Antibody changes at a helical protein surface

The binder, an antibody Fv, covers a mostly helical surface where charged side chains mingle with hydrophobic and aromatic ones. That surface belongs to the target, a helicase-associated domain-containing protein from Sinomonas, possibly represented here by a single domain. All structures are computed, and every verdict on binding comes from a prediction about the interface, not a measurement.

Target sequence: MDEVMRQRMAREITGLPEPKQPEDQFARILHALADFHERHDRVPEWNAEEASESWLGAWLEAQRAAERSGTLPESRSRMIEEILGAHWA

Starting design: VH: EVQLVESGGSVVQPGRALRLSCAASGITSKFDLIYWVRQAPGKGLEWLGYIVGGDGSAYYADSVKGRFTISRDNSKNTLYLQMNSLRIEDTAVYYCAKSGRLPRPVPDPLAVWGQGTTVTVSS VL: QSVLTQPRSVSGSPGQSVTISCTGTSSDVGGPVFVSWYQQHPGKAPKFMIYDDSYRPSGVPDRFSGSKSGNTASLIISGLQAEDEADYYCSSSSFFSPPVFGGGTQLTVL

A model of the two together, with the target as the first chain:
Amino acid sequence: MDEVMRQRMAREITGLPEPKQPEDQFARILHALADFHERHDRVPEWNAEEASESWLGAWLEAQRAAERSGTLPESRSRMIEEILGAHWA
Amino acid sequence: EVQLVESGGSVVQPGRALRLSCAASGITSKFDLIYWVRQAPGKGLEWLGYIVGGDGSAYYADSVKGRFTISRDNSKNTLYLQMNSLRIEDTAVYYCAKSGRLPRPVPDPLAVWGQGTTVTVSS
Amino acid sequence: QSVLTQPRSVSGSPGQSVTISCTGTSSDVGGPVFVSWYQQHPGKAPKFMIYDDSYRPSGVPDRFSGSKSGNTASLIISGLQAEDEADYYCSSSSFFSPPVFGGGTQLTVL
Repeated sequence: MDEVMRQRMAREITGLPEPKQPEDQFARILHALADFHERHDRVPEWNAEEASESWLGAWLEAQRAAERSGTLPESRSRMIEEILGAHWA
Repeated sequence: EVQLVESGGSVVQPGRALRLSCAASGITSKFDLIYWVRQAPGKGLEWLGYIVGGDGSAYYADSVKGRFTISRDNSKNTLYLQMNSLRIEDTAVYYCAKSGRLPRPVPDPLAVWGQGTTVTVSS
Repeated sequence: QSVLTQPRSVSGSPGQSVTISCTGTSSDVGGPVFVSWYQQHPGKAPKFMIYDDSYRPSGVPDRFSGSKSGNTASLIISGLQAEDEADYYCSSSSFFSPPVFGGGTQLTVL
């Protein structure tokens, strides 16, 4: 089992939210998300075969959970919405 | 196709300031990350910092934090590296570099590089 | 944080294969680490050769290949040609950290 898949399973089993991320890390992940969306016209899937897509998909699922629970900062929510559109969560 | 062209390199004395420019041609995204990277003579590559295209937030390597500032002029599609309190060890070729549009969603693959501009700090 | 160790130099004859190694000292927490390789001829800007450990961007000859096992990435150049004489840099990054470059390897084609 690769490290990405192990981490994904641990988050799903434990239910723990993603650790709080510094703003520079968030910007780096947003870049990857924007590039993916522009290239593929879809969202990355957490169950993808590719490790990078799978990780990015799992990250997006964590953002969606945070948005639905009201714990995602408004500025971060707006940045994701600008990439994915109003119904991203 | 994005192309990057650096300019502003010159010979300066220690303690002085110098501003480098990185002109981008082609379409860029507000979510693009554009880096400054330098290479001292006979040495390897060192990333210095990057700027987020949209809001102009910049992040720096510890070696230059507090002395160098990265900024952006969206009306000219140009980035700047303001270098203050220059030291002899800042002598290098300075590149700007941008992550590319790739089929795989990876962080920071520096796919696009400028040709570089040379800064010499000498007495 | 991460230190990437490359041999200072490697050499090979035309037609042979060479391998340039890139060894890290730690792995990132919470995500995968991605390796890129850059070729740099004297007086020129670096050229993007390999990303995501093993993938070639458009226009890079298929005699260049990459792999990663454990903490070591490898750039493999088969069918060595005189024009391959250059410096080669590895770089690692993750979603949590900006790129770190290796010290570079000088490839000489004898």

H: and L: mark the binder's heavy and light chains, and unprefixed residues belong to the target. Numbering runs sequentially along each chain rather than by an antibody convention. Each trial is made from, and compared with, the best design so far, called the template.

Trial 1 combines H:Tyr50→Asp with L:Ser97→Arg. The tyrosine lies against Asp24 and Arg28 and hydrogen-bonds to the Asp24 backbone, while the serine makes a backbone hydrogen bond with Arg28. The pair is disfavored by the calculation, and no reliable pose emerges. Charge repulsion may contribute, since each new residue could meet a like charge, Asp24 or Arg28.

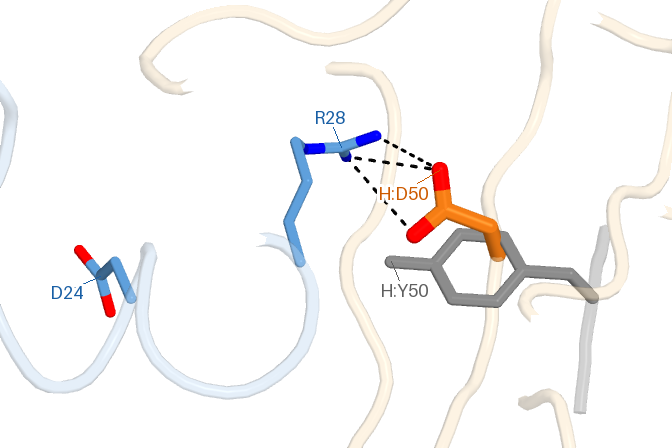
H:Tyr50→Asp beside Asp24 and Arg28, with the old side chain gray, the new one orange and target residues blue. Each close-up shows one of several predicted models, with close polar atoms joined by dashes; the description keeps to bonds found in a majority of the models.

Trial 2 makes H:Asp32→Val and L:Phe96→Lys. The aspartate only grazes His31; the phenylalanine rests on Gln25 and Trp55, with a backbone hydrogen bond to Gln25. This is a better predicted binder and becomes the template. The valine also just brushes His31, while the lysine stays against Gln25 and hydrogen-bonds to the Glu12 backbone. A long, flexible donor may suit this edge of the site, though either change could account for the gain.

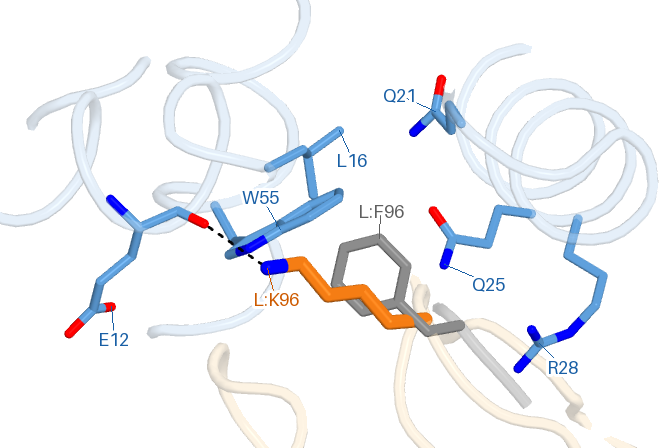
L:Phe96→Lys with Glu12, Gln25 and Trp55.

Trial 3 pairs the reversal H:Val32→Asp with H:Arg101→Pro. The valine is marginally in touch with His31, and the arginine lies along Glu38. The calculation strongly disfavors the variant and cannot place it with confidence. Adding an acid and removing a base may be costly against an acid-rich target, but the two effects cannot be separated.

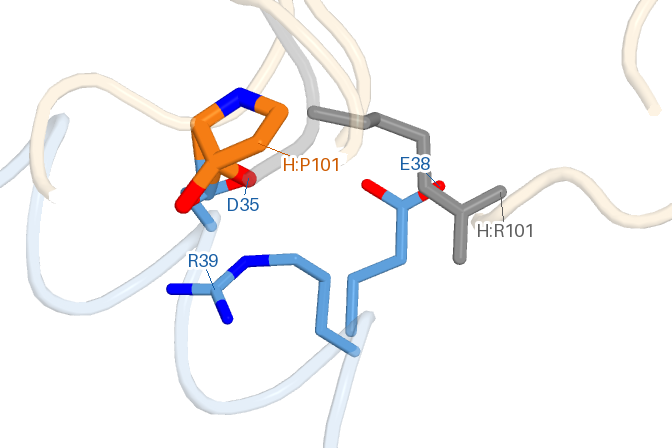
H:Arg101→Pro near Asp35, Glu38 and Arg39.

In trial 4, H:Pro105→Leu accompanies L:Pro32→Ala. The heavy-chain proline nestles among Phe36, Ser52 and Leu56, with a backbone hydrogen bond to Ser52, and the light-chain proline leans on Trp55. A much poorer predicted binder results, with no dependable pose. Proline restrains the backbone while offering a compact nonpolar ring, so both loop shape and fit may suffer.

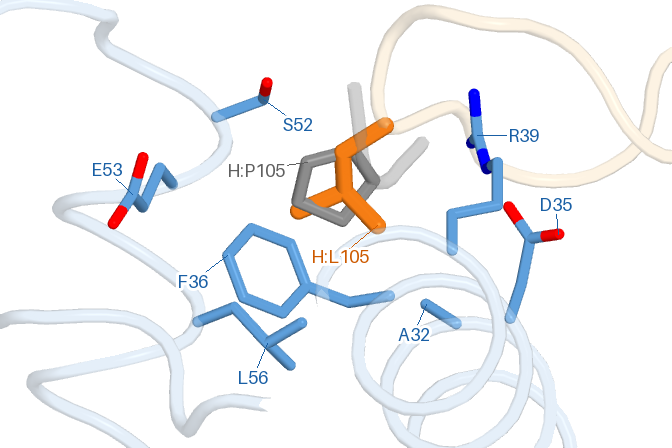
H:Pro105→Leu among Phe36, Ser52 and Leu56.

Trial 5 introduces H:Tyr50→Asn and H:Tyr59→Ala in the second heavy-chain loop. H:Tyr50 touches Arg28 and hydrogen-bonds to the Asp24 backbone, and H:Tyr59 covers Glu23 and Asp24. The calculation heavily disfavors this pair and leaves its placement uncertain. The smaller side chains probably cannot replace the broad surface that the rings present to the helix.

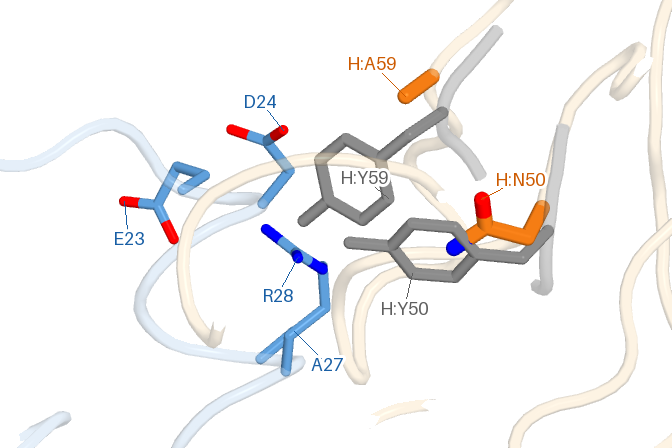
H:Tyr59→Ala and H:Tyr50→Asn, overlaid on the template's pose, with Glu23, Asp24 and Arg28.

Trial 6 makes H:Ser99→Val and H:Pro103→Glu in the third heavy-chain loop. The serine touches and hydrogen-bonds to His31, and the proline makes a backbone hydrogen bond with His40. The pair is favored by the calculation and both changes are carried forward. Valine keeps the His31 contact without the hydrogen bond, and glutamate keeps the backbone bond. Elsewhere H:Val52 meets Ala27, while H:Tyr50 and H:Pro105 lose their hydrogen bonds and H:Pro109 leaves His31. These mixed shifts do not clearly explain the gain.

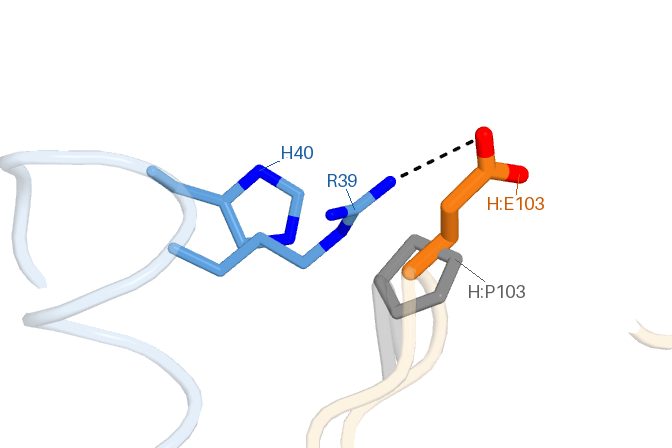
H:Pro103→Glu beside Arg39 and His40.

Trial 7 tests H:Gly100→Tyr with H:Pro105→Trp. The glycine skims Asp35, and the proline now sits against Phe36, Ser52, Glu53 and Leu56. This variant is a far poorer predicted binder and has no trustworthy pose. Two large rings may simply not fit, and losing glycine and proline may also reshape the loop.

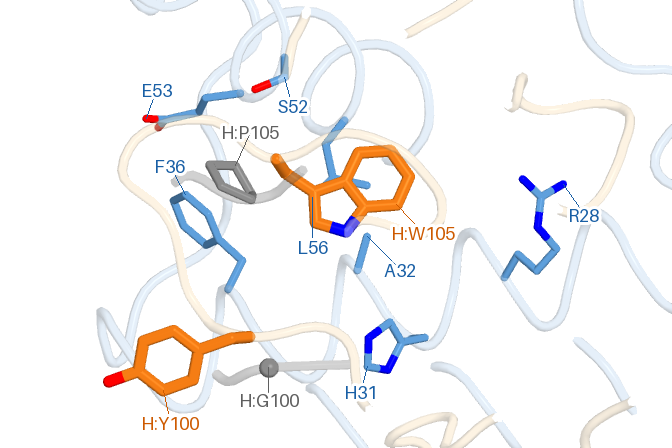
H:Pro105→Trp and H:Gly100→Tyr with His31, Phe36, Ser52 and Leu56.

Trial 8 brings L:Phe34→Leu and L:Phe95→Val. L:Phe34 touches Ser52, while L:Phe95 contacts Ile29, Ser52, Trp55 and Leu56 and makes a backbone hydrogen bond with Arg28. The calculation comes out strongly against the pair, without settling on a pose. Both replacements are hydrophobic, so size and shape probably matter too: valine is likely too short to fill the space between the helices.

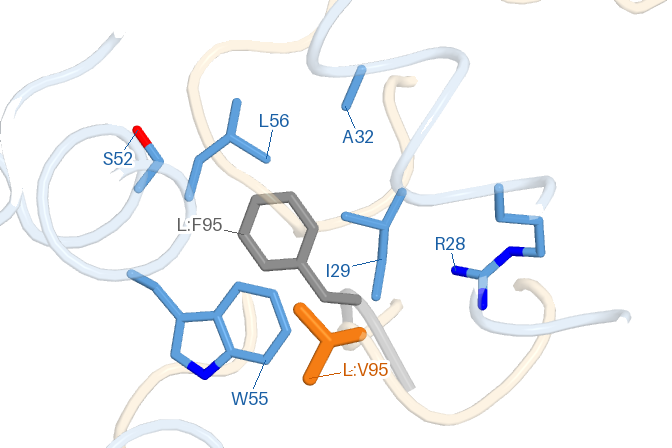
L:Phe95→Val, overlaid on the template's pose, with Ile29, Trp55 and Leu56.

Trial 9 joins H:Tyr50→Trp to L:Phe34→Asn. The tyrosine rests on Arg28 and the phenylalanine on Ser52. Predicted binding is much poorer. Tryptophan touches both Asp24 and Arg28, but asparagine makes no lasting contact with the target. Together with trial 8, this suggests that the L:Phe34 ring matters, although a cost from tryptophan cannot be excluded.

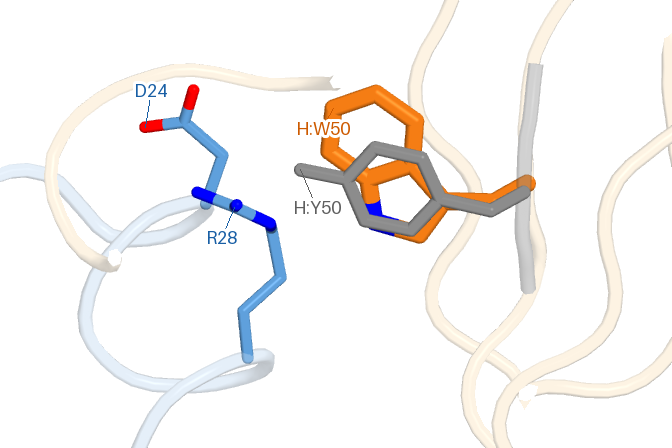
H:Tyr50→Trp beside Asp24 and Arg28.

In trial 10 the changes are H:Gly100→Arg and H:Leu102→Gln, whose original residues make only glancing contact with Asp35 and Arg39, respectively. The variant is sharply disfavored by the calculation, and its pose is unresolved. Such light contacts explain little. As in trial 7, the loop may need glycine's small size or backbone freedom.

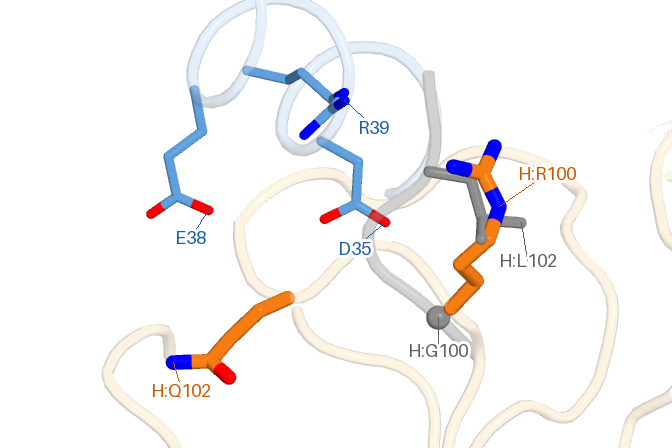
H:Leu102→Gln and H:Gly100→Arg, overlaid on the template's pose, near Asp35, Glu38 and Arg39.

Trial 11 combines L:Tyr55→Arg and L:Lys96→Asn. The tyrosine has no persistent target contact. In the current template, the lysine hydrogen-bonds to the Thr14 backbone, touches Leu16, Gln25 and Trp55, and makes a backbone hydrogen bond with Gln25. The result is a much poorer predicted binder. Arginine only grazes Glu50, and asparagine is left hydrogen-bonding to Gln25. It probably lacks the reach to engage the target loop around Thr14.

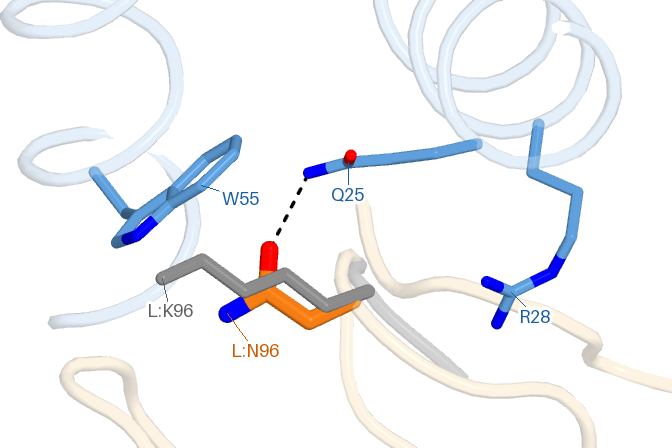
L:Lys96→Asn with Gln25, Arg28 and Trp55, the template overlaid on the variant's pose.

Trial 12 makes H:Val106→Ser and L:Ser97→Tyr. The valine brushes Ser52, and the serine has its backbone hydrogen bond with Arg28. The calculation strongly disfavors the combination. The new serine has no stable contact, and the tyrosine merely skims Gln25 and Arg28, without the backbone bond. H:Pro105 and L:Gly30 gain backbone hydrogen bonds with Ser52 and Trp55, respectively, and L:Pro98 meets Arg28, yet these do not compensate. Bulk at L:97, also added in trial 1, may disturb the loop's hold on Arg28.

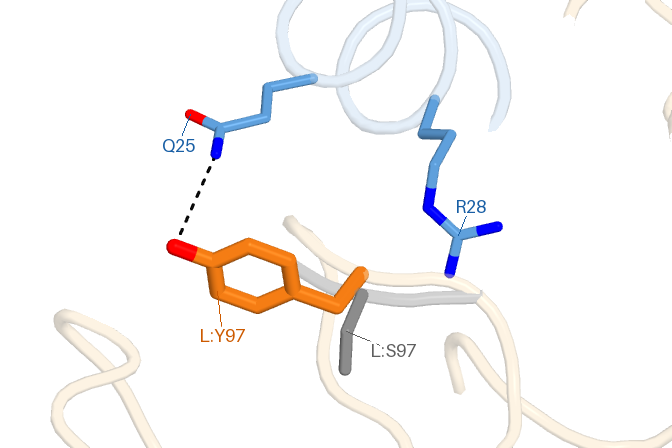
L:Ser97→Tyr near Gln25 and Arg28.

Trial 13 pairs H:Tyr35→Ser with H:Tyr59→Ile. H:Tyr35 is at the fringe of Arg28, whereas H:Tyr59 spreads over Glu23, Asp24 and Ala27. A far poorer predicted binder emerges, with no convincing pose. As in trial 5, losing the flat ring at H:59 is a plausible cause, though H:Tyr35 may also support the neighboring loops.

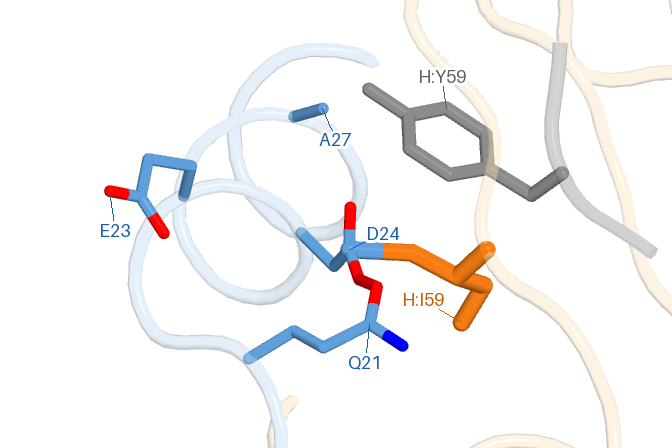
H:Tyr59→Ile with Glu23, Asp24 and Ala27.

Trial 14 combines H:Gly53→Val with H:Arg101→Pro. The glycine makes no regular target contact, and the arginine lies against Glu38. The calculation favors this variant, which becomes the template. The valine also stays clear of the target, and proline lightly touches Asp35 and Arg39. H:Tyr50 regains its bond to the Asp24 backbone, while H:Val52 leaves Ala27 and H:Arg104 loses its salt bridge with Glu50. The contacts offer no clear explanation. The same proline appeared in trial 3, so that loss probably reflects H:Asp32 or the different surrounding sequence.

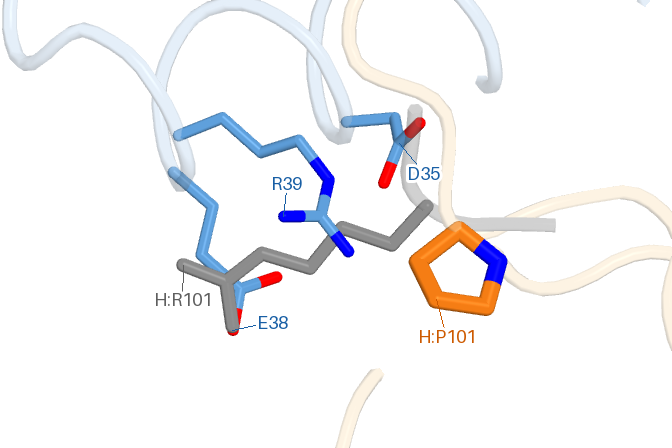
H:Arg101→Pro beside Asp35, Glu38 and Arg39.

Trial 15 introduces H:Phe31→Tyr and L:Pro98→Arg. The phenylalanine sits among Leu30, Ala34, Glu82 and Ile83, and the proline just reaches Arg28. The pair is heavily disfavored by the calculation. Tyrosine keeps the nonpolar contacts and hydrogen-bonds to Glu82, and arginine forms a salt bridge with Asp24. However, H:Lys30 stops resting on Glu82, H:Tyr59 on Ala27 and H:Arg104 on Glu50. The new polar bonds may come at the expense of the overall fit.

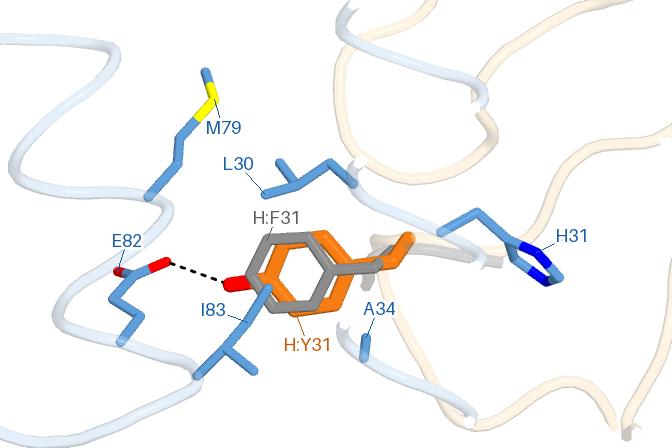
H:Phe31→Tyr among Leu30, Ala34, Glu82 and Ile83.

The best design overall comes from trial 14. It carries H:Asp32→Val, H:Gly53→Val, H:Ser99→Val, H:Arg101→Pro, H:Pro103→Glu and L:Phe96→Lys. It is a far better predicted binder than the start, with moderate confidence in its modelled interface.

Final design: VH: EVQLVESGGSVVQPGRALRLSCAASGITSKFVLIYWVRQAPGKGLEWLGYIVVGDGSAYYADSVKGRFTISRDNSKNTLYLQMNSLRIEDTAVYYCAKVGPLERPVPDPLAVWGQGTTVTVSS VL: QSVLTQPRSVSGSPGQSVTISCTGTSSDVGGPVFVSWYQQHPGKAPKFMIYDDSYRPSGVPDRFSGSKSGNTASLIISGLQAEDEADYYCSSSSFKSPPVFGGGTQLTVL

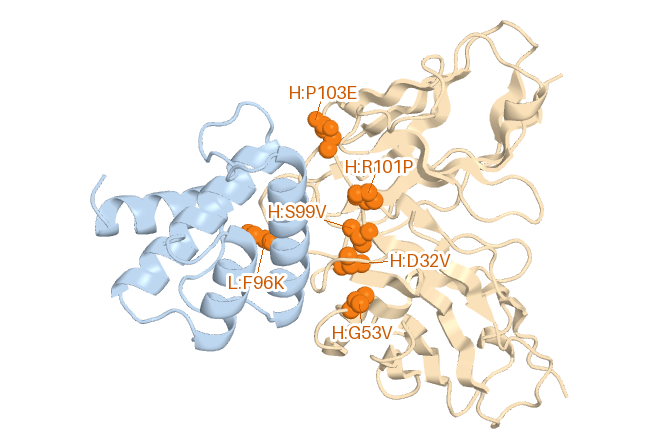
The whole final complex, with the target pale blue, the binder pale orange and side chains that differ from the start as orange spheres.

Because the changes come in pairs, preferences at single positions remain inferences. The predictions favor closely fitted rings: H:Phe31 against Leu30, Ala34 and Ile83; L:Phe95 against Ile29, Trp55 and Leu56; L:Phe34 on Ser52; and H:Tyr50 and H:Tyr59 along the helix from Glu23 to Arg28. Compact prolines suit H:105, by Phe36 and Leu56, and L:32, by Trp55.

Arg28 is the polar hub, held by a salt bridge from H:Asp108 and backbone hydrogen bonds from L:Ser94, L:Phe95 and L:Ser97. At the edges, H:Lys30 pairs with Glu82, and a long donor at L:96 reaches the backbone of Thr14 and Gly15. The favored designs also accommodate valine at H:32, H:53 and H:99, proline at H:101 and glutamate at H:103. The predictions argue against shrinking the contacting aromatics, adding bulk at H:100, H:105 or L:97, and trading an established fit for an extra hydrogen bond or salt bridge.